# Shaping a minibinder against a HicB-like antitoxin

The target is a HicB-like antitoxin domain-containing protein from Cytophagales, possibly just one domain of it: MHEMKSRNYKVHITKQEDGGYMANIPSLQHCFSFGETIEEAIEHVKEALEGVLMVMEEKGLPIPDDNDVIEASITISESSSKNRLSNLVSA

The starting design is a minibinder of 63 residues: RELNFNVTLRREGDGYRITMLQRVLDDGRATMIPNPDDDVVFPTKEEAFRAAYRTLEEVAARL

Backbone model:
Amino acid sequence: MHEMKSRNYKVHITKQEDGGYMANIPSLQHCFSFGETIEEAIEHVKEALEGVLMVMEEKGLPIPDDNDVIEASITISESSSKNRLSNLVSA
Amino acid sequence: RELNFNVTLRREGDGYRITMLQRVLDDGRATMIPNPDDDVVFPTKEEAFRAAYRTLEEVAARL
């Protein structure tokens, strides 16, 4: 009998630019799905996750853990914004 | 102009992988950005973030 780990995964929900929602599980590369509602997106990604985990478990592959995920928000200013910032600092 | 992005990394062994890049609009909507380093494992999270930042700068320049 294979060792079973507790599998609690964070699900990220993102409203899409073109409408609808994406749900992704950051612990797994390329594990995401879409839905018209948040609940639908969650249901779809849970189905995908369950399938992936089932196959990985059958093959004895290591199961990823949320503790390995790091997230950041990054803001990028255009070069013209750099010029404006320099002028503001001078004031 | 300021452009906002989300970056997600995952630790993989002693290294780090970029698993998601997104552009975030002012109203909270987002679009997924293709990751050119999809098959790369970086030795440090700082290197992974620098690579992500370069990709996002290229995207920002086209917007």

The binder's first strand pairs, backbone to backbone, with the target stretch from Asp68 to Glu78. Its second and third strands meet the target around Thr14 to Glu17, Asn24 and Phe32, a loop reaches target Gln29 and His30, and its helix covers target Ile70, Ala72, Ile74 and Ile76.

Every structure and outcome here is a computed prediction, untested by experiment. Changes are always in the binder, and each variant is compared with the template, the best design so far.

## 1. Val7 to Asn, Arg17 to His

Is this pair bad news for binding? Yes, predicted binding suffers. In the template, Val7 pairs its backbone with target Ala72 and rests against Ile74, while Arg17 only grazes target Gln29. The variant has no reliable pose to inspect. Polar asparagine may suit isoleucine poorly, but the two changes cannot be separated.

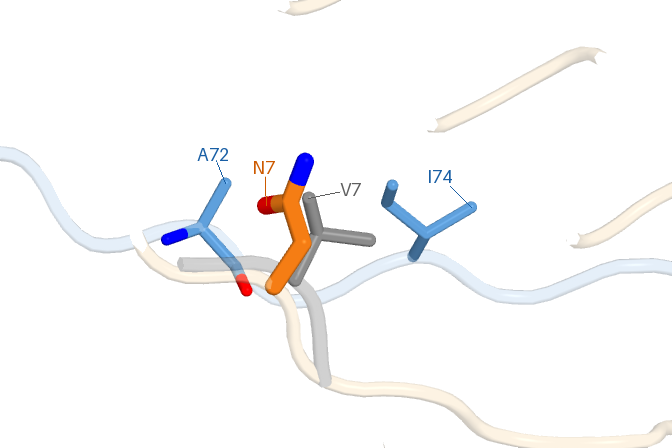
Val7 to Asn near target Ala72 and Ile74, with the old side chain gray, the new one orange and target residues blue. Here and below, any dashes link polar atoms that lie close in one sampled model; a bond that most other predictions lack is treated as absent in the text.

## 2. Phe5 to Tyr, Asn6 to Lys

What affinity change should we expect? A decrease. Template Phe5 pairs with target Ile74 and leans on Ile76, and Asn6 hydrogen-bonds to target Ser73. Again the variant's placement is uncertain, so we cannot tell whether the added hydroxyl or the long, positive lysine disturbs the strand.

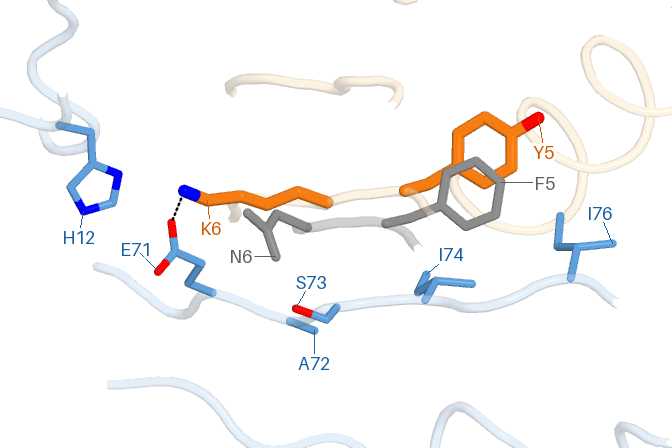
Phe5 to Tyr and Asn6 to Lys near target Ser73, Ile74 and Ile76.

## 3. Asn6 to Asp, Thr19 to Met

How does this variant bind compared with the template? Far more tightly, by prediction. Asp6 keeps the hydrogen bond to target Ser73. On the second strand, Thr19 hardly reached target Pro26, whereas Met19 settles against Leu28 and Gln29. Binder Asp38 also gains packing on target His30. Methionine's flexible reach plausibly fills empty space, though Asp6 may contribute too. Both changes enter the template.

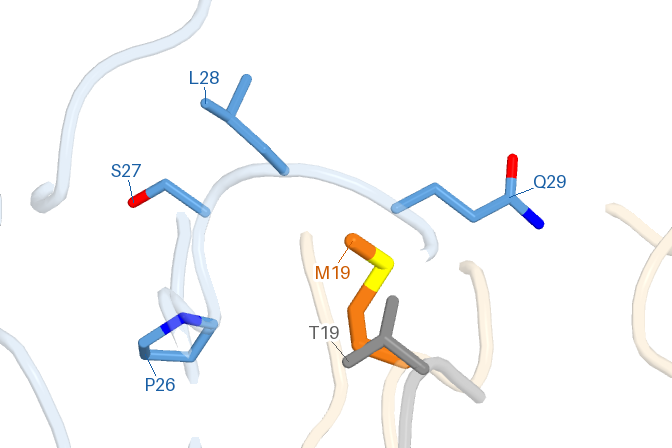
Thr19 to Met beside target Pro26, Leu28 and Gln29.

## 4. Gln22 to Ala, Asp38 to Glu

What do these changes do to binding strength? It falls in the model. Alanine cannot make Gln22's hydrogen bond to target Thr14. Glu38 retains its backbone bond to target Gln29 but loses Asp38's side-chain bonds to Gln29 and His30, perhaps because it is too long. Binder Met32 also shifts from target Phe32 to Met22. The template stays.

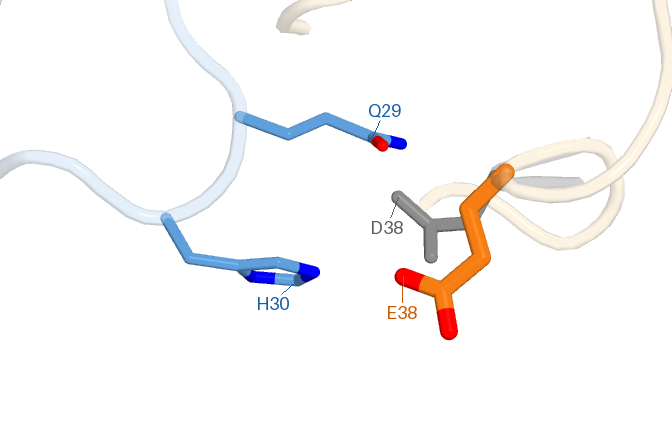
Asp38 to Glu beside target Gln29 and His30.

## 5. Arg10 to Leu, Arg17 to Asn

Does binding suffer here? Yes, it is predicted to weaken. Arg10 hydrogen-bonds to the backbone of target Ser27 and lies against Ser27, Pro64 and Asp68. Leucine keeps that packing and adds Val69, but has no polar tip for the bond. Asn17 gives up the contact Arg17 now makes with target Gln29. Either loss could matter.

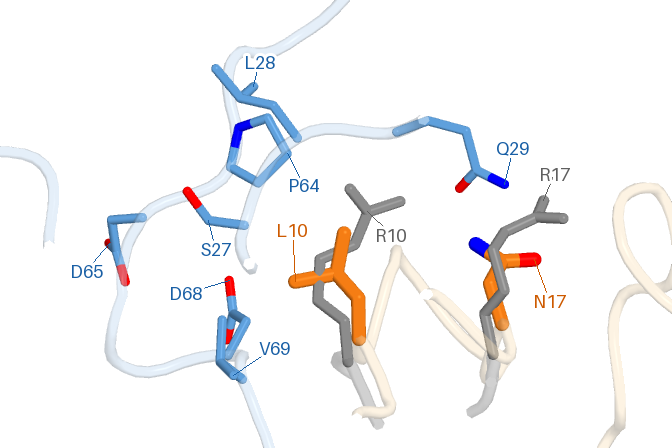
Arg10 to Leu and Arg17 to Asn near target Ser27, Gln29, Pro64 and Asp68.

## 6. Phe5 to Tyr, Gln22 to Lys

Which way is affinity expected to move? Down. Tyr5 preserves phenylalanine's contacts with target Ile74 and Ile76, and Lys22 still hydrogen-bonds to target Thr14, now packing on it too. Binder Arg10 slips off target Pro64, but the contacts offer little explanation. Both variants carrying Tyr5 have lost ground, so its hydroxyl may be unwelcome beside the isoleucines.

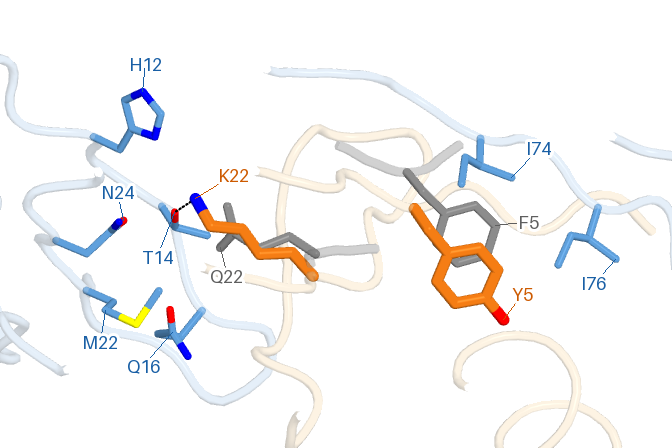
Phe5 to Tyr and Gln22 to Lys near target Thr14, Ile74 and Ile76.

## 7. Met19 to Leu, Leu56 to Trp

How does this variant compare with the template? Its modelled binding is far weaker, with no dependable pose. Branched leucine may not follow Met19's path along target Leu28 and Gln29. On the helix, Leu56 only brushes target Ile74 and Ile76, but that need not mean there is room for tryptophan. Both explanations are conjecture.

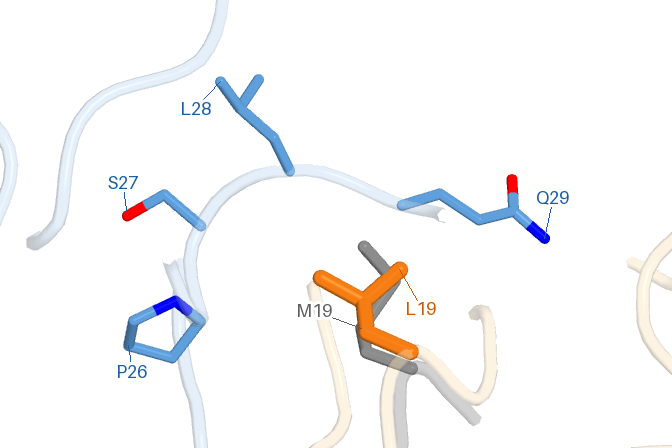
Met19 to Leu beside target Leu28 and Gln29.

## 8. Phe5 to Val, Asp38 to Asn

What is the impact on binding strength? A predicted decrease. Val5 keeps the backbone pairing with target Ile74 but no longer reaches Ile76, which binder Leu56 now touches. Asn38 reproduces aspartate's contacts with target Gln29 and His30. The missing aromatic ring is the visible loss, although the missing negative charge could also count.

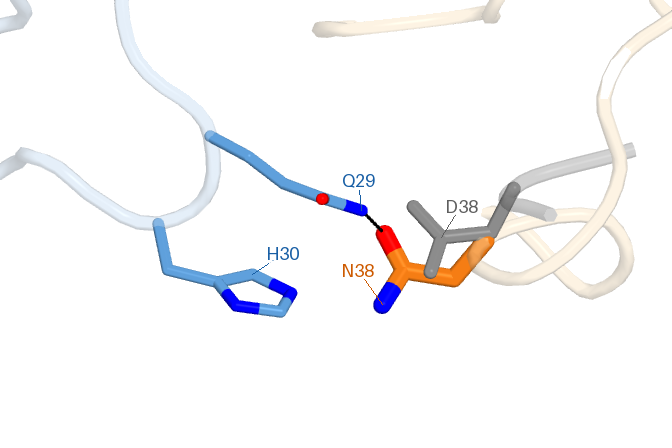
Asp38 to Asn beside target Gln29 and His30.

## 9. Leu3 to Tyr, Met32 to Arg

Are these changes bad news? No, good news: predicted binding rises. Tyr3 makes the same backbone bond to target Ile76 as leucine, and Arg32, on the third strand, lies against target Phe32 as methionine did. Arginine can interact favorably with an aromatic ring, but the unchanged contacts neither explain the gain nor assign it. Both changes join the template.

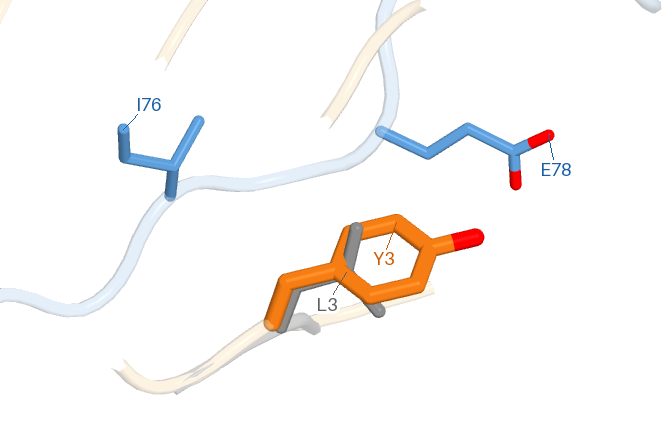
Leu3 to Tyr near target Ile76 and Glu78.

## 10. Leu25 to Met, Thr31 to Arg

What is the expected change in affinity? None to speak of. Met25 rests on target Glu17 just as leucine does. Arg31 replaces threonine's hydrogen bond to Glu17 with a salt bridge, while binder Arg1 loses its packing on target Glu78. A salt bridge must pay for displacing water, which may leave little net benefit. The template is kept.

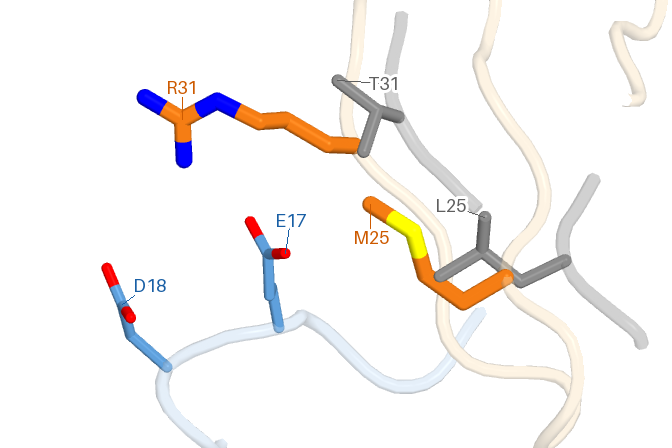
Thr31 to Arg and Leu25 to Met near target Glu17 and Asp18.

## 11. Asn4 to Phe, Met19 to Thr

Does this variant bind more tightly or more weakly? Much more weakly, the model says. Phe4 lies against target Thr75 but cannot keep asparagine's hydrogen bond to it. Thr19 bonds to the backbone of target Pro26 and touches Gln29, yet leaves Leu28. A new bond from binder Arg17 to target Gln29 does not make up the difference. This supports a role for Met19, though Phe4 clouds the comparison.

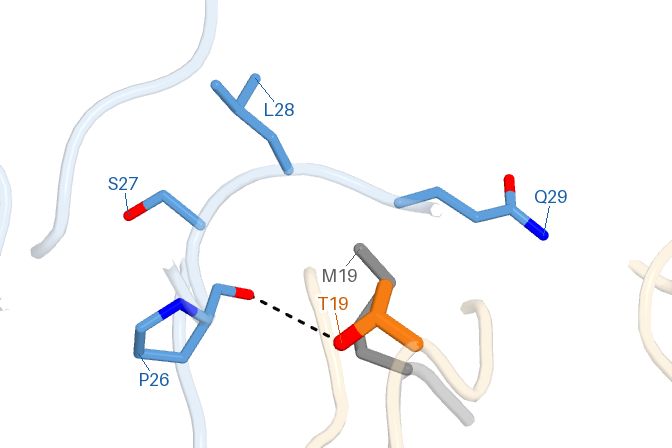
Met19 to Thr beside target Pro26, Leu28 and Gln29.

## 12. Arg10 to Gln, Gln22 to Met

What happens to binding strength? It drops sharply in the prediction. Gln10 keeps the bond to target Ser27 but loses Pro64 and carries no positive charge. Met22 touches target Thr14 without hydrogen-bonding to it. Elsewhere, binder Met20, Ala30 and Phe49 lose packing on target Phe32, Thr14 and Ile70 respectively, suggesting a wider loosening.

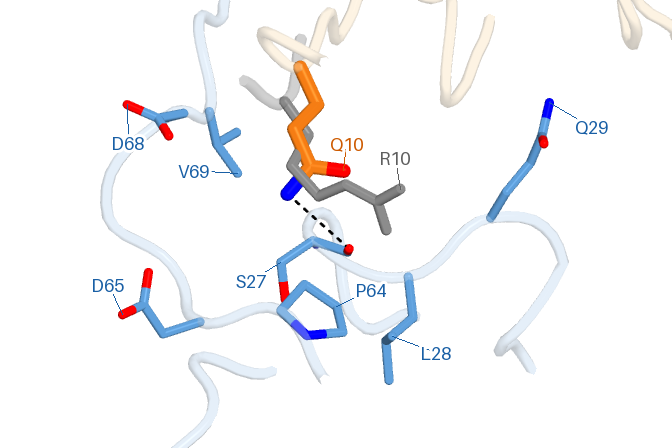
Arg10 to Gln among target Ser27, Pro64 and Asp68.

## 13. Asp38 to Asn, Arg62 to Thr

Will this pair hurt binding? Yes, by prediction. This time Asn38 holds only the backbone bond to target Gln29, losing the side-chain bonds and the His30 contact. Binder Met20 also leaves target Phe32, and binder Ala30 loses its pairing with target Glu17. Neither residue at helix position 62 steadily touches the target, so suspicion falls on Asn38. Aspartate's charge may help secure this loop.

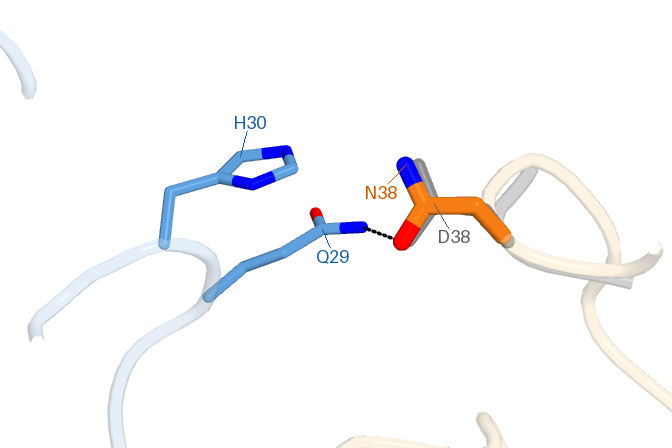
Asp38 to Asn next to target Gln29 and His30.

## 14. Leu9 to Lys, Leu56 to Ile

What affinity change is expected now? A large decrease, and the pose becomes uncertain. Template Leu9 pairs its backbone with target Ile70, and a charge beside that hydrophobic residue could be costly. Isoleucine at 56, near target Ile74 and Ile76, looks milder, but it suits helices less well than leucine and cannot be cleared.

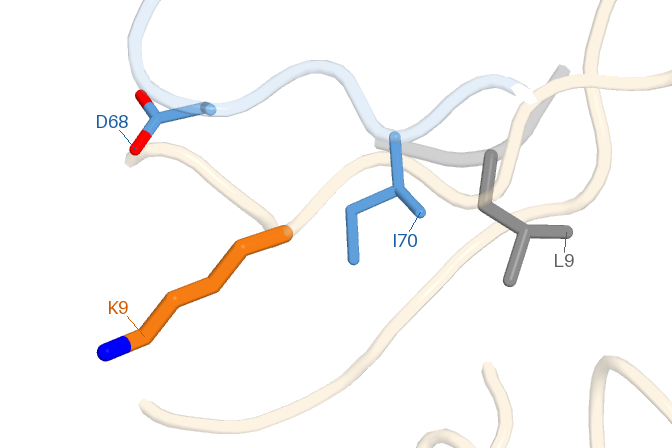
Leu9 to Lys near target Asp68 and Ile70, with the variant laid onto the template's pose.

## 15. Val7 to Tyr, Arg10 to Phe

How does this variant bind relative to the template? Far more weakly, as modelled. Tyr7 keeps valine's contacts and adds packing on target Ala72. Phe10 gains target Val69 but forfeits the bond to Ser27. Meanwhile, binder Met20 leaves target Asn24 and Phe32, and binder Gln22 loses its bond to target Thr14. The bulky rings may gain local contact at the expense of the overall fit.

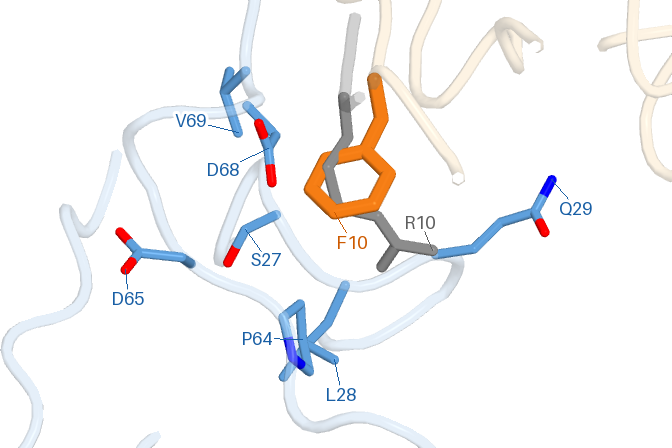
Arg10 to Phe among target Ser27, Pro64, Asp68 and Val69.

## 16. Arg10 to Ile, Arg29 to Met

How is binding strength affected? Computed binding falls steeply. Ile10, like leucine and phenylalanine, reaches target Val69 but cannot bond to Ser27. On the third strand, Met29 still touches target Lys15 and Glu17, but loses arginine's contact with Gln16 and its bond to the Glu17 backbone. Contacts with target Thr14, Phe32 and Glu78 also lapse. The arginines' polar tips probably matter, though their shares are unknown.

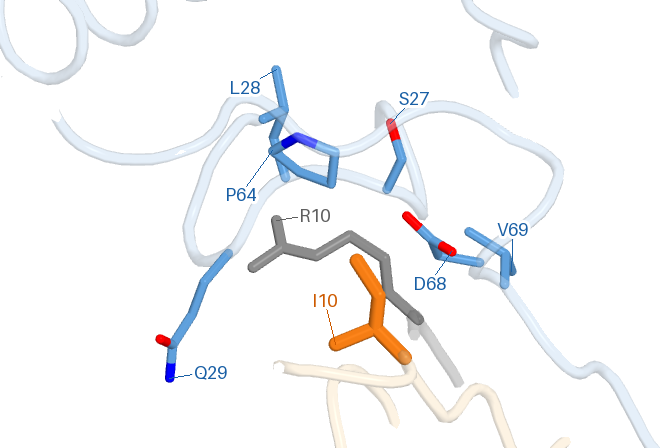
Arg10 to Ile among target Ser27, Pro64, Asp68 and Val69.

## What this target wants from a binder

The best design overall is variant 9, which carries Tyr3, Asp6, Met19 and Arg32 and is predicted to bind far better than the start, with a confidently modelled interface: REYNFDVTLRREGDGYRIMMLQRVLDDGRATRIPNPDDDVVFPTKEEAFRAAYRTLEEVAARL

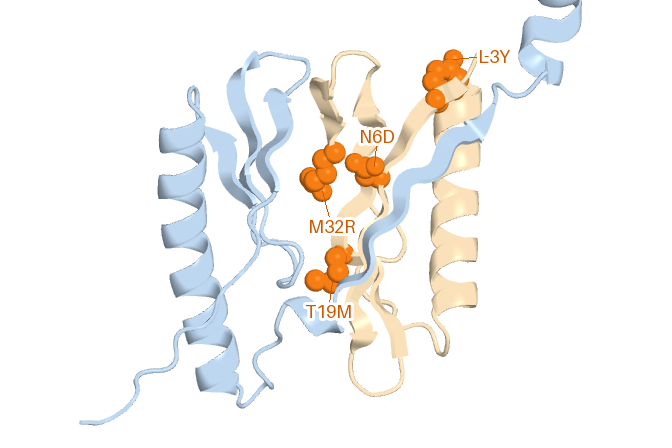
The final complex, with the target pale blue, the binder pale orange and side chains that differ from the start as orange spheres.

Since changes always came in pairs, each preference is an inference. The predictions favor a first strand paired along target Asp68 to Glu78. It carries hydrophobic Phe5, compact Val7 and Leu9 along the target's isoleucines, which the binder's helix also covers through Phe49 and Tyr53. Between these, short polar Asn4 and Asp6 bond to target Thr75 and Ser73.

At binder position 10, the predictions favor arginine, which reaches target Pro64, bonds to Ser27 and places a positive charge near Asp68. Every variant replacing it fares worse. They also favor flexible Met19 against target Leu28 and Gln29, neutral polar Gln22 at target Thr14, Arg29 at target Glu17, and short, negative Asp38 at target Gln29 and His30. Tyr3 and Arg32 help as a pair, while positions 25 and 31 appear tolerant.

The predictions discourage trading these hydrogen bonds for hydrophobic contact, putting polar or charged groups at positions 5, 7 and 9, and adding large rings at 7, 10 or 56.